Designing a minibinder against a TlpA family protein

The target is a TlpA family protein disulfide reductase from Kineococcus.

Target sequence: MRGRVPPPAPGPLPARLALAPRRVVLASLVAAGLAGGTAYAGVRVATHDSLVGALAPPLAGRALDGSWFDLRSWRGGPVLLSVWTPGAAHCREQLRLLSSVQQDLLAGGVRIVGLATTPSPDACREALAASGAEGLLALPDEDGSRADAWGVRQESETFLVSGGGTVLDHLARPVDAPWLAQHATSA

Starting binder: MLEDIDEILDEKFEEIKEDPEAREEALEEFGRAVYELAEEFGLDLDEGINQFQFRFYRRYGLTEEELDELMDPERLREAAEEYRRRVEERAR

All structures and binding changes described here are computed predictions, and none has been measured in the lab.

1. Q: Binder Ile8, in helix 1, has no steady contact with the target. What does I8L do? A: The variant is predicted to bind better and becomes the current lead. Leu8 makes no steady contact either, but the binder takes up a different pose. The contacts do not explain the gain, though leucine's greater preference for helices may play a part.

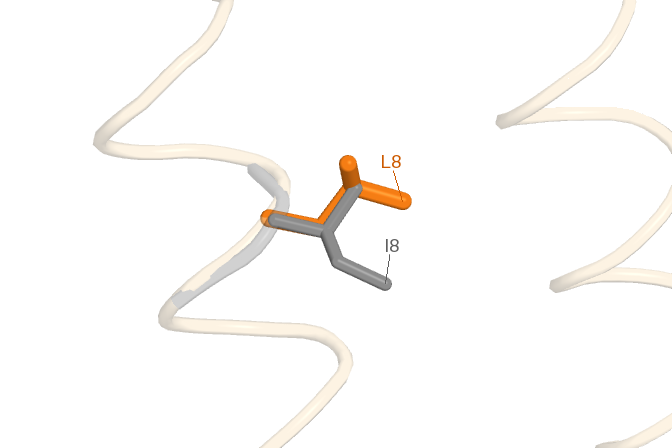
I8L, with the old binder laid onto the new pose, shows the old side chain in gray and the new in orange; target residues, blue in close-ups, are too distant to appear here. Dashes in these pictures mark polar contacts in a single prediction; the text goes by what most predictions agree on, which may be fewer bonds.

2. Q: Binder Gly61, in a loop, lightly brushes target Thr118 and Pro119. How does G61Y fare? A: Predicted binding is greatly reduced, and the lead stands. The model cannot place this variant with confidence. In this version of the binder, the loop may have trouble accommodating a large ring where there was no side chain.

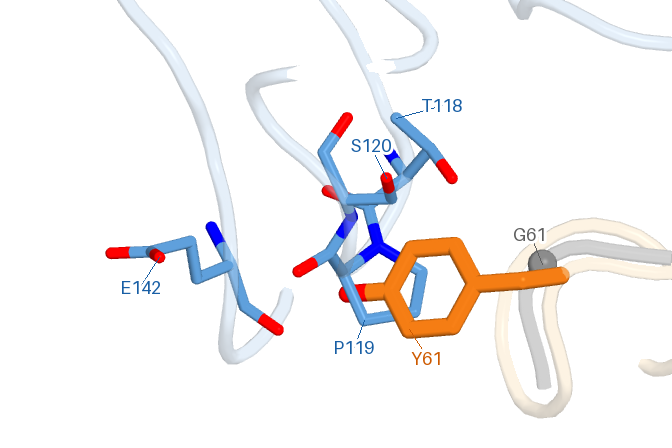
G61Y is laid onto the earlier pose, beside target Thr118, Pro119, Ser120 and Glu142.

3. Q: In binder helix 3, Phe54 rests against target Thr117, Val152, Arg153, Gln154 and Glu155. Binder Arg58 lies against target Gly144, hydrogen-bonds to its backbone and forms a salt bridge with Asp148. What follows from F54M with R58N? A: The variant is far less likely to bind, by the model, and is dropped. No reliable pose emerges. Methionine lacks the flat ring and asparagine lacks arginine's reach and charge, so either substitution could be responsible.

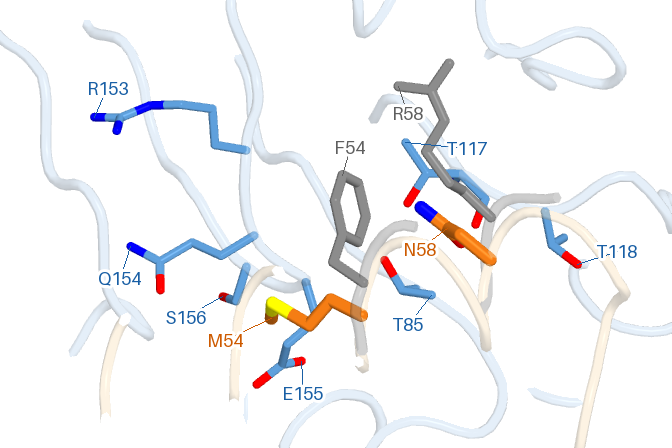
F54M and R58N are laid onto the earlier pose, near target Thr117, Arg153, Gln154 and Glu155.

4. Q: Binder Phe41, in helix 2, leans on target Arg153. What happens with F41D? A: Predicted binding is improved, and this variant takes over as the current lead. Asp41 forms a salt bridge with Arg153, the pose shifts, and binder Arg58 loses its packing against target Gly144. An aromatic ring can lie against arginine, but a complementary negative charge appears to serve better here.

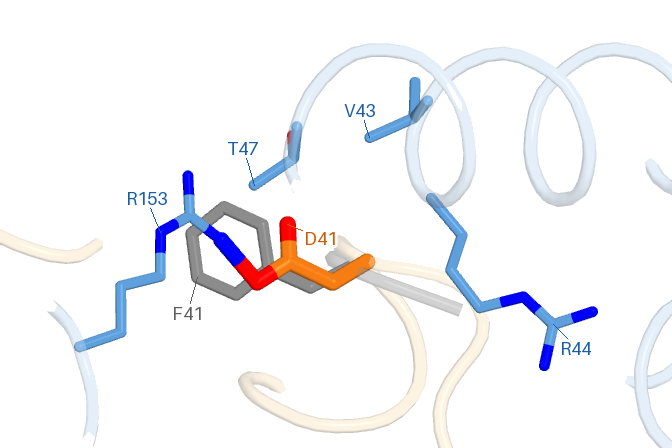
F41D is shown with the old binder laid onto the new pose, near target Val43, Arg44, Thr47 and Arg153.

5. Q: Binder Tyr35, in helix 2, has no lasting target contact, while binder Tyr60, in a loop, grazes target Pro119. What comes of Y35K with Y60F? A: The pair is predicted to bind much worse, so neither is kept. Its placement on the target is uncertain. One substitution trades a ring for a positive charge and the other removes a hydroxyl, but the sparse contacts do not reveal which matters.

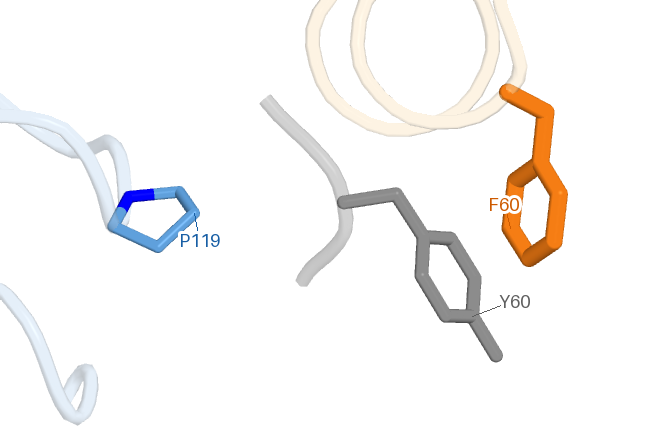
Y60F is laid onto the earlier pose, next to target Pro119.

6. Q: Suppose Y35H is combined with F54A, changing both the binder tyrosine that lacks steady contact and the phenylalanine lying on target Thr117 and Val152 through Glu155. What then? A: Predicted binding falls sharply, and the lead is retained. The model finds no dependable arrangement. Alanine would leave most of the ring's space empty, a plausible cause, although His35 may also contribute.

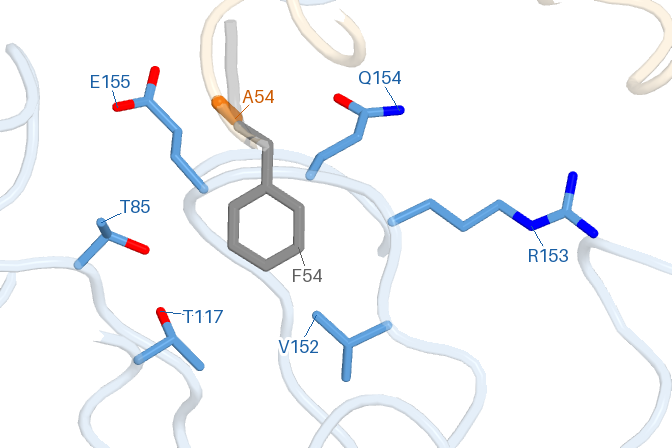
F54A is laid onto the earlier pose, facing target Thr85, Thr117 and Val152 through Glu155.

7. Q: Binder Glu40, in helix 2, makes only glancing contact with target Arg23. How does E40S compare with the current lead? A: It is predicted to bind worse and is set aside. Ser40 has no steady target contact, and the pose shifts. The loss may reflect weaker attraction to the arginine, or serine's poorer support for a helix.

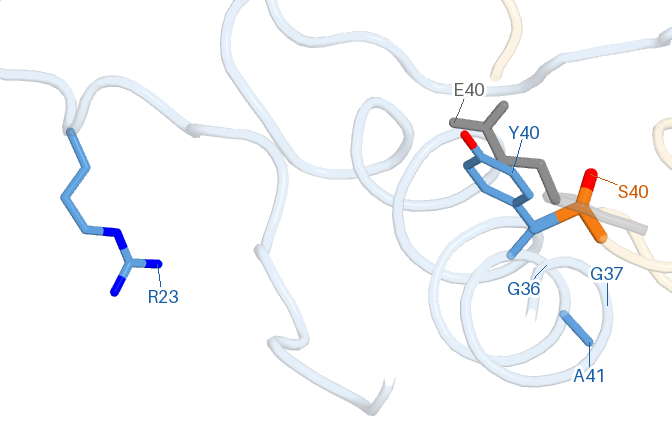
E40S is shown with target Arg23, Gly36, Gly37, Tyr40 and Ala41.

8. Q: What does Y35E do on its own, given that binder Tyr35 holds no steady contact with the target? A: By the model, the variant is much less likely to bind, and the lead stays. No trustworthy pose is found. Target contacts cannot explain this, but every variant that replaces Tyr35 has fared badly, so the ring may support the binder's own fold.

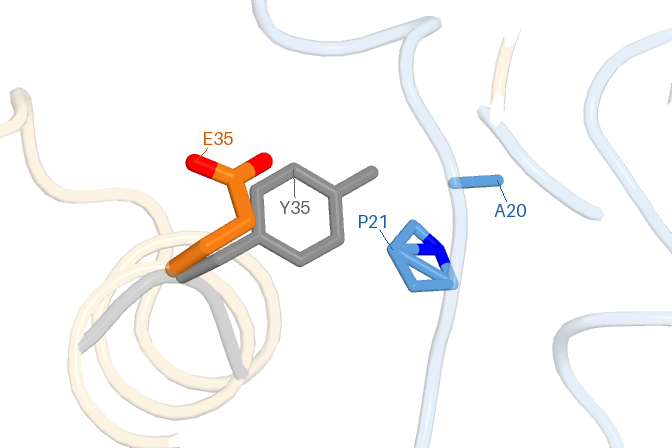
Y35E is laid onto the earlier pose, near target Ala20 and Pro21.

9. Q: Binder Phe54 covers the patch formed by target Thr117 and Val152 through Glu155. What is the effect of F54K? A: Predicted binding is far poorer, and the substitution is discarded. The model cannot settle on a placement. Although lysine might seem a partner for Glu155, it gives up the broad nonpolar face and would bring a positive charge close to Arg153.

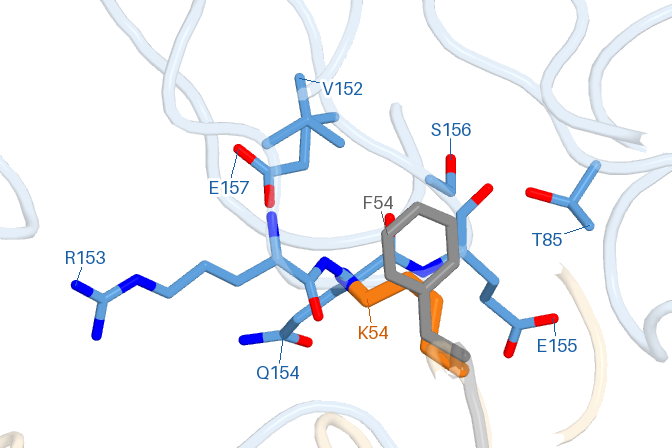
F54K is laid onto the earlier pose, among target Thr85 and Val152 through Glu157.

10. Q: Binder Asp4, in helix 1, has no steady target contact, and binder Gly61 still just skims target Thr118 and Pro119. What do D4M and G61Y do together? A: This variant is predicted to bind better, and both substitutions enter the current lead. Met4 makes no steady contact, while Tyr61 nestles against target Pro86, Pro119, Ser120 and Ala123. As the pose shifts, binder Leu2 gains packing on target Arg153, binder Gln51 hydrogen-bonds to that arginine, and binder Arg58 gains a hydrogen bond to the backbone of target Gly144. Binder Thr63 loses its contact with target Gly87. Proline rings suit aromatic packing, yet G61Y did badly in variant 2. Its fit may therefore depend on Asp41, Met4 or both, and neither new substitution can take sole credit.

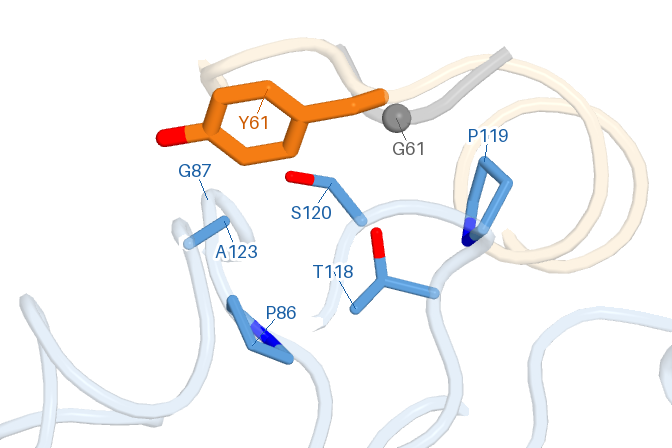
G61Y is shown with target Pro86, Gly87, Thr118, Pro119, Ser120 and Ala123.

11. Q: Binder Leu37, in helix 2, just reaches target Arg153, and binder Asn50, in helix 3, brushes target Gln154. How do L37V and N50L fare? A: Predicted binding drops steeply, leaving the lead in place. The variant cannot be positioned reliably. Valine is less suited to a helix, and leucine puts a nonpolar group by a polar glutamine, but such light contacts do little to explain so large a loss.

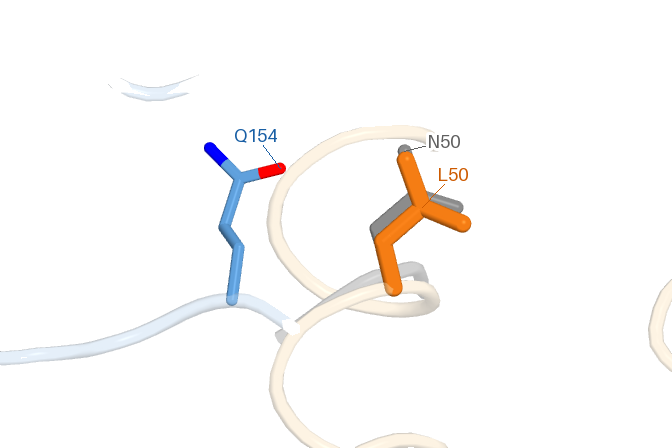
N50L is laid onto the earlier pose, beside target Gln154.

12. Q: Binder Leu2, in helix 1, and Gln51, in helix 3, both press against target Arg153, and Gln51 also hydrogen-bonds to it. What results from L2E with Q51E? A: The variant is predicted to bind far worse and is not carried forward. Its pose is left unresolved. With binder Asp41 already paired to Arg153, further acids may repel one another while giving up useful packing. The two effects cannot be separated.

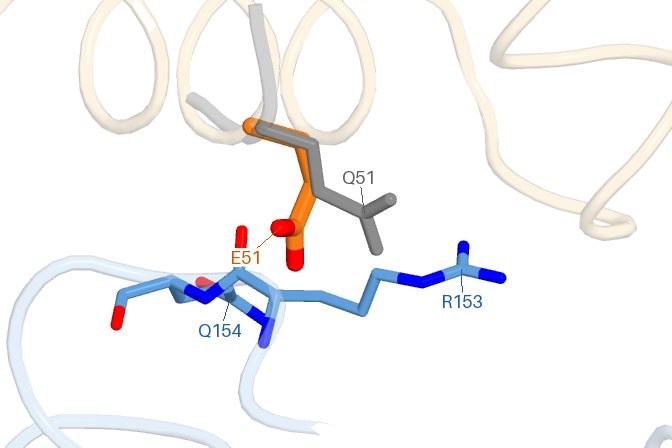
Q51E is laid onto the earlier pose, by target Arg153 and Gln154.

13. Q: Binder Asp41 forms a salt bridge with target Arg153, and binder Arg58 forms one with target Asp148 while also engaging Gly144. What about D41G with R58E? A: Binding becomes much less likely, by the model, and the lead holds. No convincing complex is predicted. Both charge pairs are removed, glycine may loosen helix 2, and Glu58 would face a like charge on Asp148. Any of these could contribute.

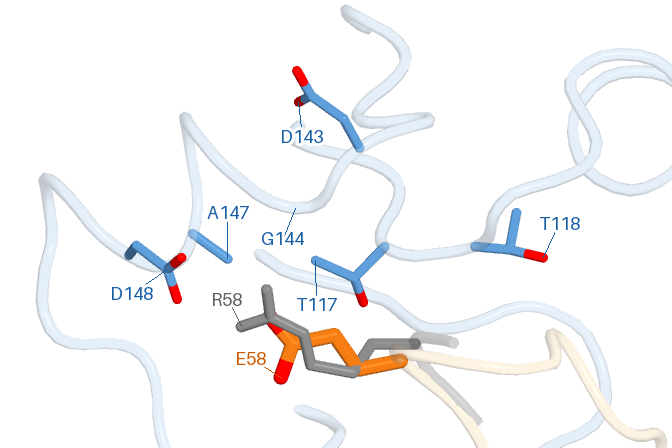
R58E is laid onto the earlier pose, near target Asp143, Gly144, Ala147 and Asp148.

14. Q: Binder Phe54 still sits on target Thr117 and Val152 through Glu155. What does F54Q do there? A: Predicted binding is greatly reduced, so phenylalanine stays. The model gives no firm pose. Glutamine could in principle hydrogen-bond with these polar neighbors, but the patch seems to call for a broad ring, consistent with the variants carrying methionine, alanine or lysine.

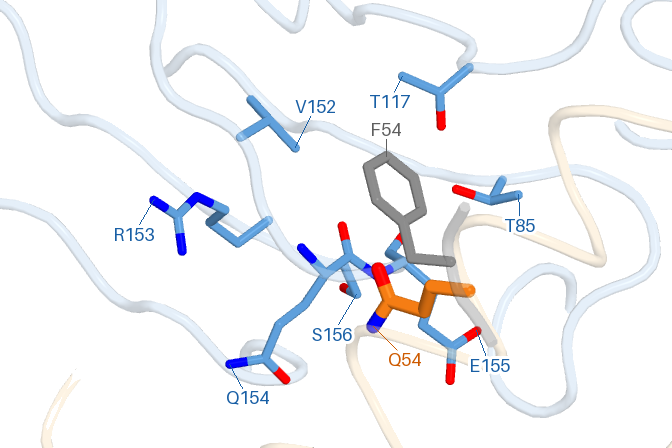
F54Q is laid onto the earlier pose, against target Thr85, Thr117 and Val152 through Ser156.

15. Q: Binder Arg58 contacts target Gly144, hydrogen-bonds to its backbone and pairs with Asp148. What is the result of R58A alone? A: It is predicted to bind much worse, and the lead remains. Its position on the target is in doubt. Alanine can supply neither the hydrogen bond nor the salt bridge, suggesting that arginine's length and charge matter, as the asparagine and glutamate variants also hinted.

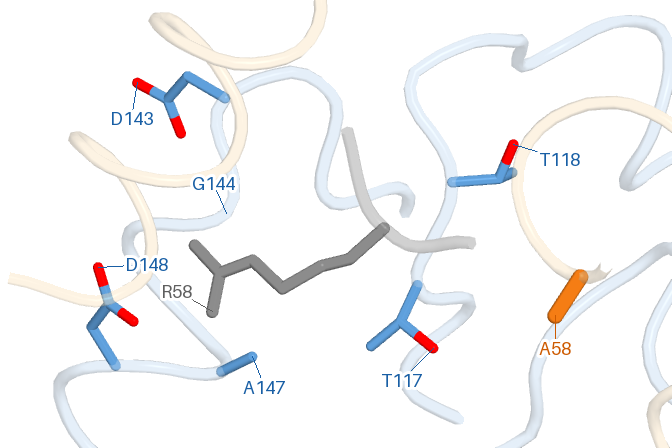
R58A is laid onto the earlier pose, near target Asp143, Gly144, Ala147 and Asp148.

The best design overall is variant 10, which carries D4M, I8L, F41D and G61Y. It is predicted to bind far better than the starting binder, and its interface is modelled with confidence.

Final binder: MLEMIDELLDEKFEEIKEDPEAREEALEEFGRAVYELAEEDGLDLDEGINQFQFRFYRRYYLTEEELDELMDPERLREAAEEYRRRVEERAR

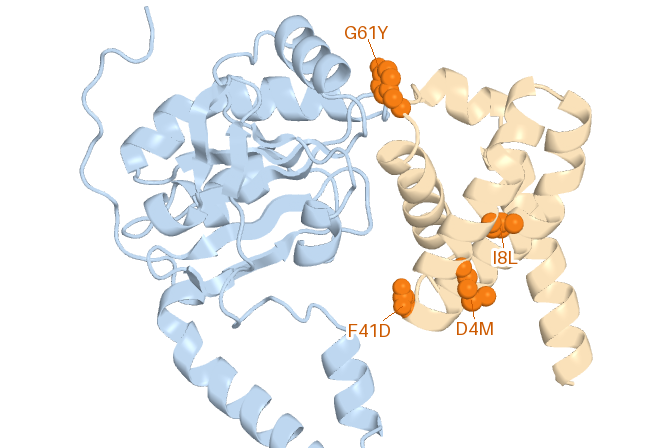
The whole final complex shows the target in pale blue, the binder in pale orange and the side chains that differ from the start as orange spheres.

Against this target, the predictions favor an aromatic ring at binder position 54, covering target Thr117 and Val152 through Glu155, and an arginine at 58, reaching target Gly144 and Asp148. They favor an aspartate at 41 to pair with target Arg153, with uncharged binder Leu2 and Gln51 alongside. Tyrosine at 61 fits against target Pro86, Pro119, Ser120 and Ala123, but is favored only in the binder that also carries Asp41 and Met4.

Other contacts, never tested by substitution, complete the modelled interface. Binder Tyr57 rests on target Thr85 and Ala88, and binder Glu47 hydrogen-bonds to target Gln154. Binder Glu64 makes a backbone-to-backbone hydrogen bond with target Gly87 and lies against Ala89.

The predictions argue against removing the ring at 54, shortening or reversing the charge at 58, or adding acids at both 2 and 51. They also favor keeping binder Leu8, Tyr35 and Glu40, so a residue with little or no target contact should not be assumed free to change.